Shaping a minibinder against a bacterial ATP-cone protein

The binder covers a broad, mostly helical surface of a bacterial ATP-cone domain-containing protein. That surface includes a stretch rich in lysine and arginine, a helix bearing tyrosines and a histidine, and a hydrophobic patch of leucine, valine and isoleucine.

Target sequence: MFKKIKKRDGRIVKFNQRKITDAIFKAGQETREFGLDISKKLSNKVLDRAKEIIRDDIPAVEQIQDIVETVLIESRYIKTAKAYIIYRDQHARIRDLKKTISLDLVDEYINNEDWRVNENSNMTYSLQGLNNHISSVISSHYWLYKIRN

Starting minibinder, 71 residues: SEIIESLKEMLSKDKEFAKSGSFFFISIFFNDDDDDDDDSSEEAANEEMAEDIYYLEQLIERLEKLEAQSN

Computed backbone of the complex, before any changes:
């Protein structure tokens, strides 16, 4: 059985199957497809599949989450699988936004009257460039929302 | 603009997740910093969701201000 798991930032922490079970349970409750008993069975299927696929003693969190999505689809909980996939992608997009667009950066654009009045302002950081970057980060997220309805 | 409306839609869905109690669903995705205690794990997940909501609110507010300046 896995004893440790590798998080997105590279830290290695204690493996806790209960977190997998609880994530599946909350997703199933959101979609009203299943309760705790089925969540425990799905969580065990996730662990069994992970042992087959992951050769390292220390799985990565993203590997486990990919397996959760696969198990939900194979078990025919399609609404829950869709919700899980979309929610995961939404928060990856928020992480990407926070990483690349700080609130301080946007404040520089808001306060850019000095830049516009002073010809020395860095015009390569235009408002259009900021909007294009934000649009790029969220565009695939918009497509997922359209599929979900 | 379309960007602002897309961000508002993301924000609305995050707020619905926070209200519904489905938030614990995030513990594997966002609660990377909790190491030892399952109770603290839920608190950390709630804080991460609150931070995401706050960030989106603040980003939307600022983009609306920028859009108003461009008019």
């Amino acid at each position: 059985m896995f004893k440790k798991i590798k998080k997105r930032d590279g830290r290695i922490v204690k493996f806790n199957q209960r977190k997998i079970t609880d994530a599946i349970f909350k997703a199933g409750q959101e979609t009203r497809e299943f309760g705790l008993d089925i969540s425990k069975k799905l969580s065990n299927k996730v662990l069994d599949r992970a042992k087959e696929i992951i050769r390292d003693d220390i799985p990565a969190v993203e590997q486990i989450q990919d397996i959760v999505e696969t198990v939900l689809i194979e078990s025919r909980y399609i609404k829950t699988a869709k919700a899980y996939i979309i929610y995961r992608d939404q928060h990856a997009r928020i992480r990407d936004l926070k990483k690349t667009i700080s609130l301080d950066l946007v404040d520089e654009y808001i306060n850019n009257e000095d830049w516009r009045v002073n010809e020395n302002s860095n015009m390569t950081y235009s408002l259009q460039g900021l909007n294009n970057h934000i649009s790029s980060v969220i565009s695939s997220h918009y497509w997922l929302y359209k599929i979900r309805n | 603009s379309e960007i602002i409306e897309s961000l508002k839609e993301m924000l609305s869905k995050d707020k619905e997740f926070a209200k519904s109690g489905s938030f614990f669903f995030i513990s594997i995705f966002f609660n990377d910093d909790d190491d030892d205690d399952d109770d603290s794990s839920e608190e950390a997940a709630n804080e991460e969701m609150a931070e995401d909501i706050y960030y989106l609110e603040q980003l939307i507010e600022r983009l609306e201000k920028l859009e108003a300046q461009s008019n």

Nothing here is measured: every structure and every effect on binding is a prediction. Each design is built from the best one so far, the parent, and compared with it. Changes are always to the binder, and the residues they contact are the target's.

1. Problem: Binder Asp35, in the loop, forms a salt bridge with target Arg11, while Leu66 in helix 3 rests on Tyr109 and Ile110. Is D35E/L66K expected to increase affinity? Solution: No, a decrease is expected, so the parent stays. Glu35 pairs with target Lys14 instead, and Lys66 keeps only Ile110. Putting a charge on a hydrophobic patch may be the cost, though the changes are not tested separately.

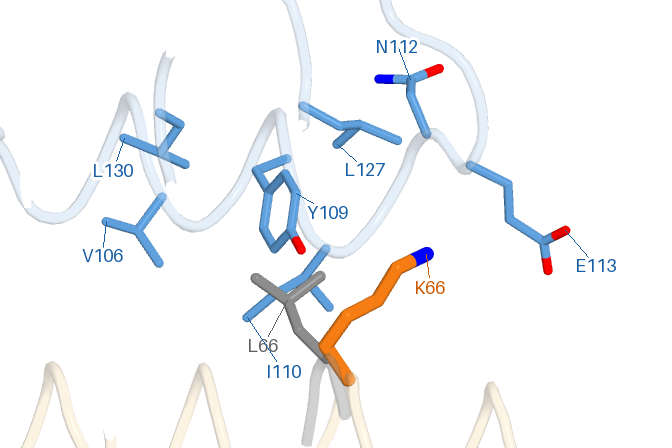
L66K, with the old side chain in gray, the new one in orange, and target residues including Tyr109 and Ile110 in blue. The close-ups each come from a single predicted structure, whose polar contacts are dashed; the text follows the consensus of the predictions, so the two can differ.

2. Problem: In helix 3, binder Tyr55 hydrogen-bonds to the backbone of target Leu97 and Ile101, and Leu63 touches Ile134. Does Y55F/L63Y do anything to binding at all? Solution: Yes, it is predicted to weaken it, and is dropped. Tyr63 gains a hydrogen bond to target Asn131. Phe55 still lies against Leu97, Lys98 and Leu103 but has no hydroxyl to bond with the backbone, a loss that may outweigh the gain.

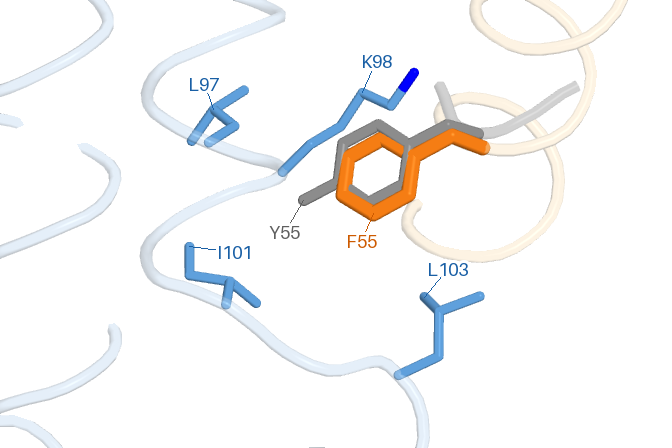
Y55F beside target Leu97, Lys98, Ile101 and Leu103.

3. Problem: Binder Phe29 in helix 2 sits against target Gln65, Tyr84 and Arg88, while Leu59 in helix 3 only grazes the surface. Where does F29H/L59I stand relative to the parent? Solution: Level in predicted binding, so the parent stays. His29 all but leaves the target, whereas Ile59 settles onto Leu103 and Val106, and binder Phe30 shifts to target Ile5 and Val13. Gains and losses plausibly cancel.

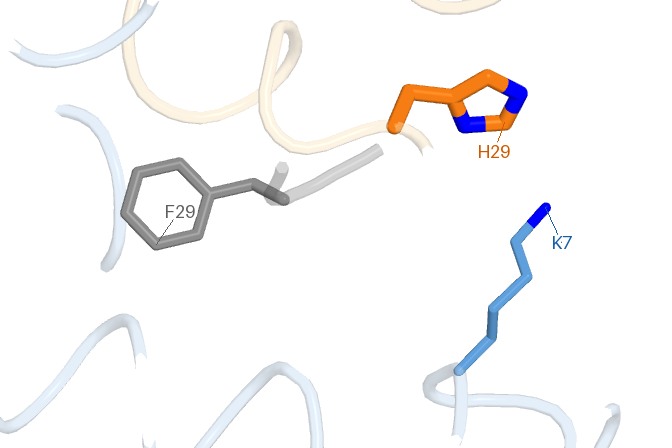
F29H near target Lys7, with the old binder laid onto the new pose.

4. Problem: Binder Ile3 in helix 1 lies against target Asn131, Ile134 and Ser135, and Tyr55 supplies both packing and hydrogen bonds around Leu97. Would I3F/Y55K disrupt binding? Solution: Yes, predicted binding is severely disrupted, and the pair is discarded. The complex cannot be modelled reliably, so the new contacts are unknown. Losing the tyrosine ring and hydroxyl could be responsible, as could crowding by Phe3.

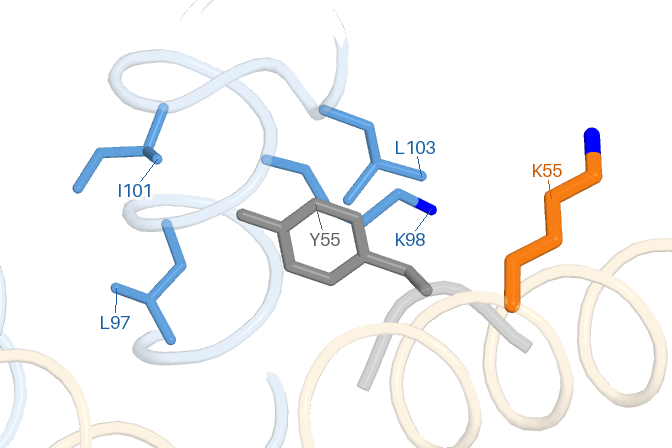
Y55K laid onto the parent's pose, near target Leu97, Lys98, Ile101 and Leu103.

5. Problem: Binder Lys13 in helix 1 touches target Tyr145, and Phe24 in helix 2 leans on Lys26. Is K13R/F24I expected to increase affinity? Solution: Yes, an increase is expected, and this becomes the parent. Arg13 keeps Tyr145 and also reaches Gln90, while Ile24 makes no lasting contact. Binder Phe17 now meets target Ile86, and binder Ser27 hydrogen-bonds to target Tyr87. The benefit may come from arginine's longer reach or from helix 2 settling differently.

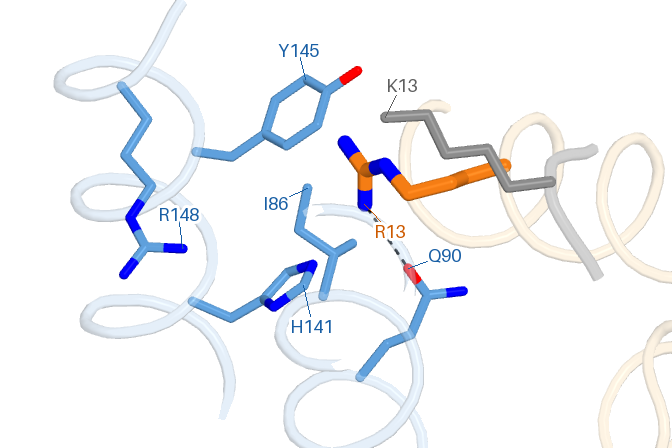
K13R among target residues including Gln90 and Tyr145.

6. Problem: Binder Leu7 in helix 1 touches target Ile138, Ile26 in helix 2 nestles against Tyr84 and Tyr87, and Leu59 skims the patch around Leu103. Does L7V/I26L/L59S affect binding at all? Solution: Yes, it is predicted to weaken it greatly, so the parent stays. No trustworthy arrangement emerges to explain why. Shrinking or reshaping hydrophobic side chains on all three helices might disturb the binder's own packing as well as the interface.

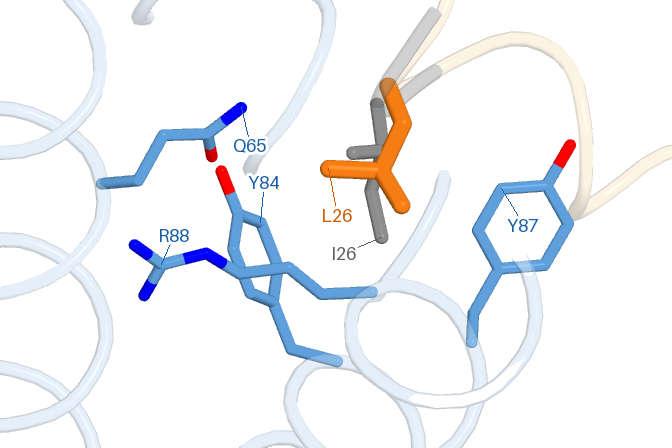
I26L with target Gln65, Tyr84, Tyr87 and Arg88.

7. Problem: In helix 3, binder Glu42 has no stable target partner, while Asp52 hydrogen-bonds to target His91 and forms a salt bridge with Lys98. Where does E42Q/D52N stand against the parent? Solution: Level with it in the prediction, and it is not kept. Gln42 stays clear of the target, and Asn52 hydrogen-bonds to both His91 and Lys98. A neutral polar group can apparently stand in for the charge here.

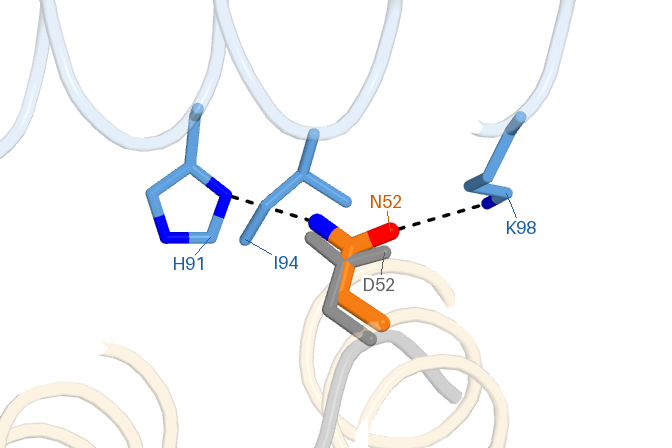
D52N beside target His91, Ile94 and Lys98.

8. Problem: Binder Asp32 in the loop pairs with target Arg11 but lies near the similarly charged Asp9, and Leu56 in helix 3 touches Ile94. Would D32W/L56K disrupt binding? Solution: Yes, modelled binding suffers, and the parent stays. Trp32 spreads over target Ile5, Val13, Phe15 and their neighbors, and Lys56 still reaches Ile94. However, the Arg11 salt bridge goes, and binder Met10 and Arg13 let go of target Gln90. The added packing seemingly cannot repay those losses.

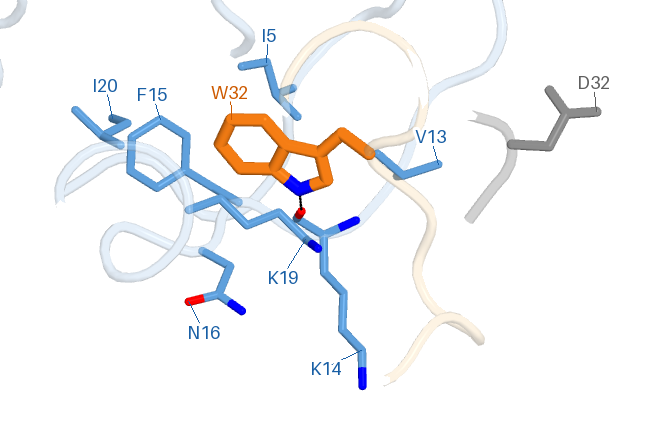
D32W near target Ile5, Val13 and Phe15, with the old binder laid onto the new pose.

9. Problem: Binder Phe30 in helix 2 now touches target Arg8, Val61, Glu62 and Gln65. In helix 3, Arg62 pairs with target Asp107, and Gln69 hydrogen-bonds to the Ile110 backbone. Is F30W/R62K/Q69L expected to raise affinity? Solution: Yes, a rise is expected, and all three changes carry forward. Trp30 reaches target Arg88 and His91 and hydrogen-bonds to Glu62. Lys62 preserves the salt bridge, and Leu69 lies against Ile110 and Trp115. Broader packing at positions 30 and 69 is a plausible reason, but no single change can be credited.

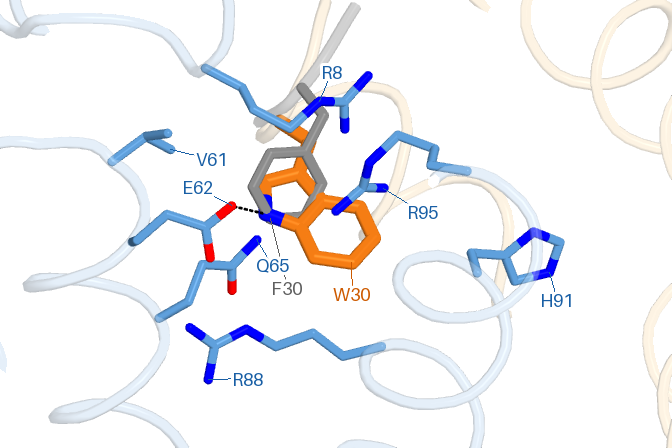
F30W among target residues including Val61, Glu62, Arg88 and His91.

10. Problem: Binder Leu7 touches target Ile138, while Lys62 lies across Leu103, Val106 and Ile110 and pairs with Asp107. Does L7I/K62E do anything to binding? Solution: Yes, it sharply weakens predicted binding and is dropped. Ile7 keeps its contact, but Glu62 retains only the Val106 packing and brings a negative charge close to Asp107. Turning attraction into repulsion is the likeliest cause, although binder Ile3 also slips off target Asn131 and Ile134.

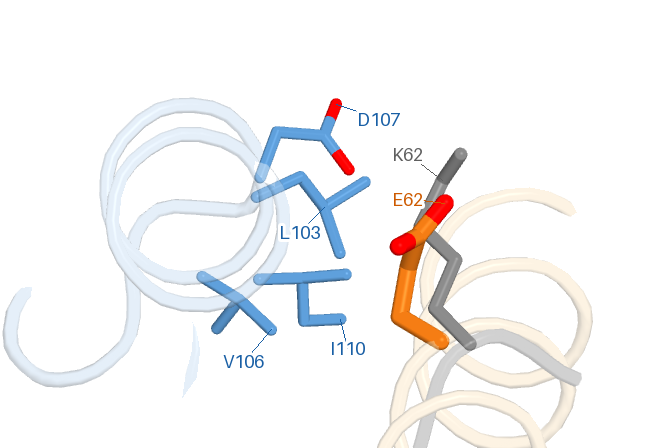
K62E beside target Leu103, Val106, Asp107 and Ile110.

11. Problem: Binder Ile26 meets target Tyr84 and Tyr87, Asp33 in the loop pairs with Arg11, and Tyr55 rests on Leu97, Lys98 and Leu103. Where does I26V/D33E/Y55R stand relative to the parent? Solution: Far behind in predicted binding, so the parent stays. The binder's placement is too uncertain to read contacts from. As in design 4, a positive side chain replaces Tyr55 near target Lys98, which suggests a shared cause without proving one.

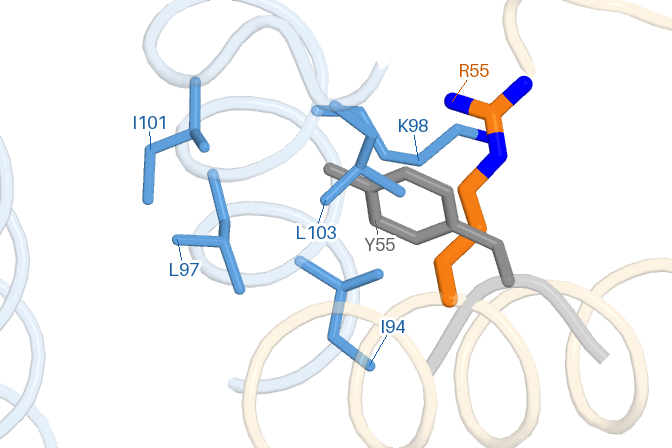
Y55R with target residues including Leu97, Lys98 and Leu103.

12. Problem: Binder Ser22 in helix 2 hydrogen-bonds to target Glu30, and Gln58 in helix 3 touches Leu103. Would S22L/Q58N disrupt binding? Solution: Yes, binding is computed to be weaker, and the pair is dropped. Asn58 still touches Leu103. Leu22 gives up the hydrogen bond and covers target Ala27, Glu30 and Ala83, the very contacts that binder Phe23 loses. The leucine appears to displace its aromatic neighbor.

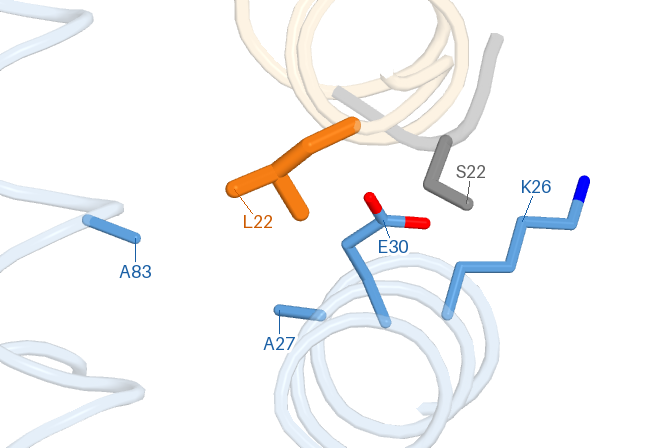
S22L beside target Lys26, Ala27, Glu30 and Ala83.

13. Problem: Binder Asp14 in helix 1 hydrogen-bonds to target Gln90 and His91, while Asp35 by now has no consistent partner. Is D14E/D35S expected to increase affinity? Solution: Yes, an increase is expected, making this the new parent. Glu14 keeps both bonds and adds packing against His91, while Ser35 stays free. The longer side chain may fit better, but the contacts explain this only partly, since binder Trp30 and Asp52 lose their hydrogen bonds to target Glu62 and His91, respectively.

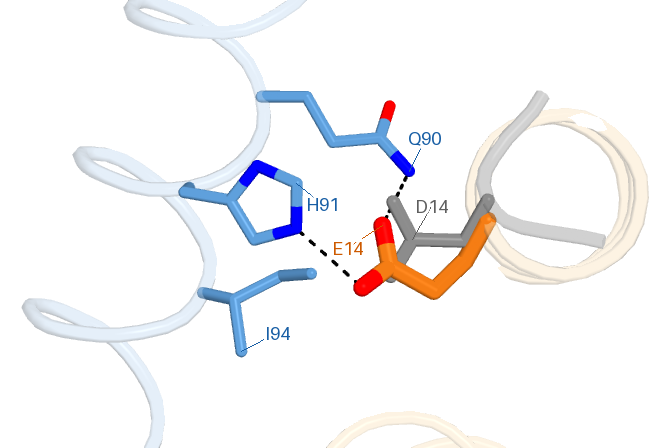
D14E beside target Gln90, His91 and Ile94.

14. Problem: Binder Ser6 in helix 1 touches target Ile138. In helix 2, Phe25 covers target Asp22 and Lys26, and Asn31 hydrogen-bonds to Arg8 and Arg11. Does S6E/F25M/N31D alter binding at all? Solution: Yes, it is predicted to weaken it, so the parent stays. Glu6 keeps Ile138, Met25 holds only Lys26, and Asp31 forms a salt bridge with Arg8 but loses Arg11. Binder Ser22 also loses its bond to target Glu30. A looser helix 2 may be to blame.

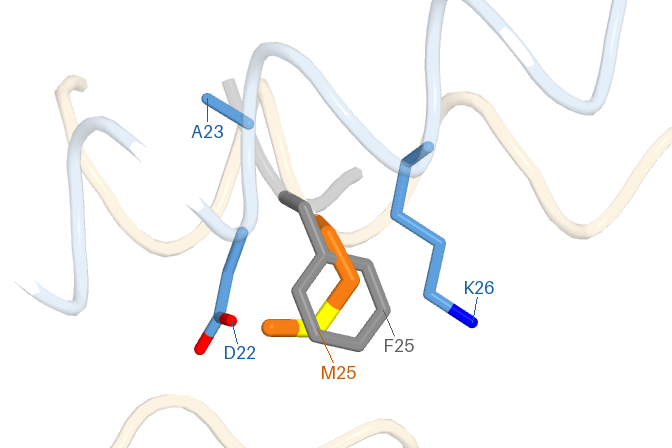
F25M beside target Asp22, Ala23 and Lys26.

15. Problem: Binder Phe23 sits among target Ala27, Glu30, Ala83 and Tyr87, while Asn31 bonds to Arg8 and Arg11. Where does F23K/N31D stand against the parent? Solution: Behind it in the prediction, and it is not kept. Asp31 again pairs with Arg8, but Lys23 merely brushes Lys26, and binder Ser22 loses its contacts. The salt bridge probably cannot make up for removing a ring from a largely nonpolar site.

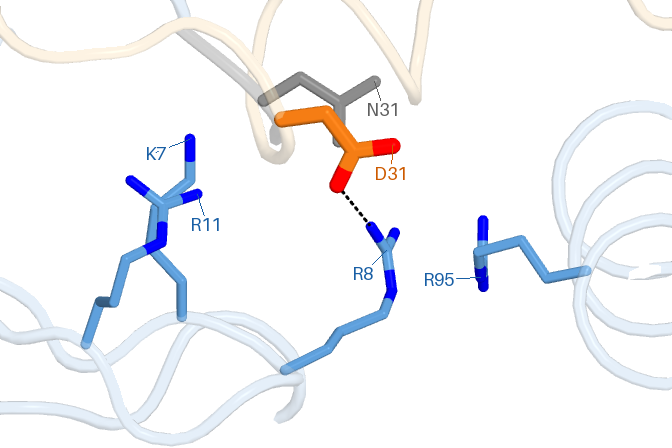
N31D among target Lys7, Arg8, Arg11 and Arg95.

16. Problem: Binder Ile3 touches target Asn131, Ile134 and Ser135, and Phe23 occupies the site by Ala27 and Ala83. Would I3V/F23K disrupt binding? Solution: Yes, predicted binding falls, and the parent stays. Val3 no longer reaches Asn131, Lys23 contacts only Tyr87, and binder Ser27 loses its hold on that tyrosine. With design 15, this points toward a need for Phe23, although F23K never appears alone.

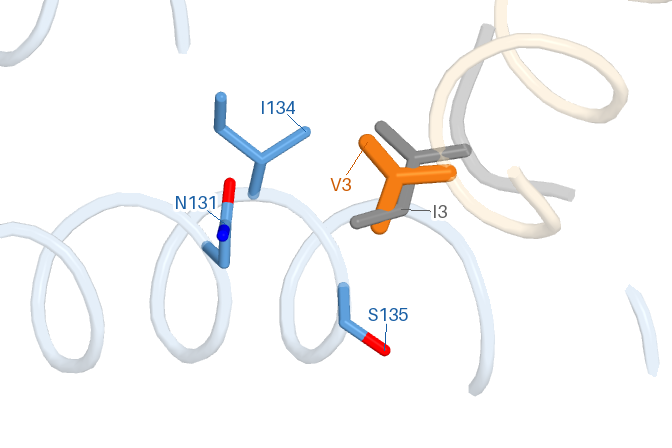
I3V beside target Asn131, Ile134 and Ser135.

17. Problem: Binder Ile26 lies against target Tyr84 and Tyr87, and Leu63 against Ile134. Is I26T/L63E expected to increase affinity? Solution: No, a decrease is expected, and the pair is dropped. Thr26 still touches both tyrosines, but Glu63 hardly reaches the target. Both changes put polar groups against hydrophobic surface, where shedding water probably costs more than it returns.

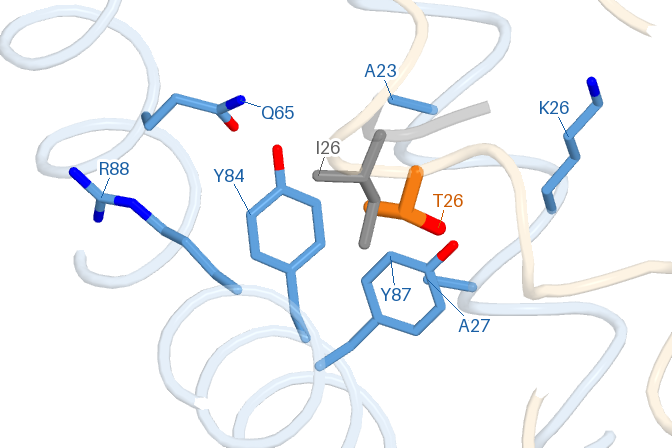
I26T among target residues including Tyr84 and Tyr87.

The best overall is design 13, which carries K13R/D14E/F24I/F30W/D35S/R62K/Q69L. It is predicted to bind far better than the start, and its interface is modelled with confidence.

Final sequence: SEIIESLKEMLSREKEFAKSGSFIFISIFWNDDDSDDDDSSEEAANEEMAEDIYYLEQLIEKLEKLEALSN

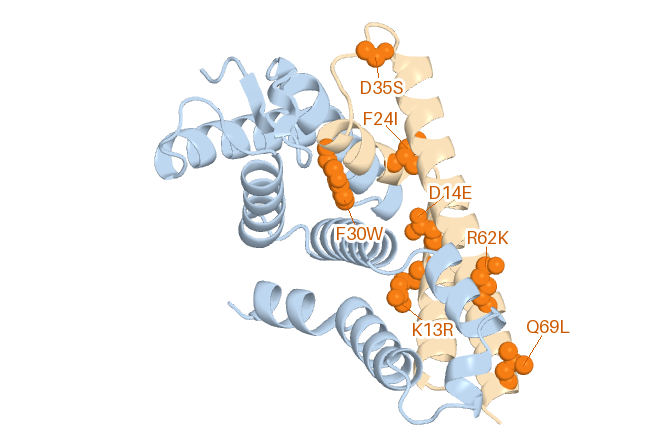
The final complex, with the target in pale blue, the binder in pale orange, and side chains that differ from the start as orange spheres.

What does this target want from a binder? Every design combines changes, so preferences at single positions are inferences. In binder helix 1, the predictions favor aliphatic Ile3 and Leu7 against target Ile134 and Ile138, with long polar side chains, Arg13 and Glu14, around target Gln90 and His91. In helix 2, they favor a small hydrogen-bonding Ser22 facing target Glu30, aromatic Phe25 on target Lys26, and hydrophobic Phe23, Ile26 and Trp30 around target Tyr87.

In helix 3, they favor Tyr55 with both its ring and its hydroxyl, a positive residue at 62 opposite target Asp107, and leucines at 56, 63, 66 and 69 along the target's hydrophobic surface. Binder positions 29, 42 and 52 look more tolerant.

The predictions argue against a positive charge at binder position 55, a negative one at 62, bulk at 22, and charged replacements for Phe23 or the interface leucines. They also suggest that a new contact is worth little if established ones are lost to make it.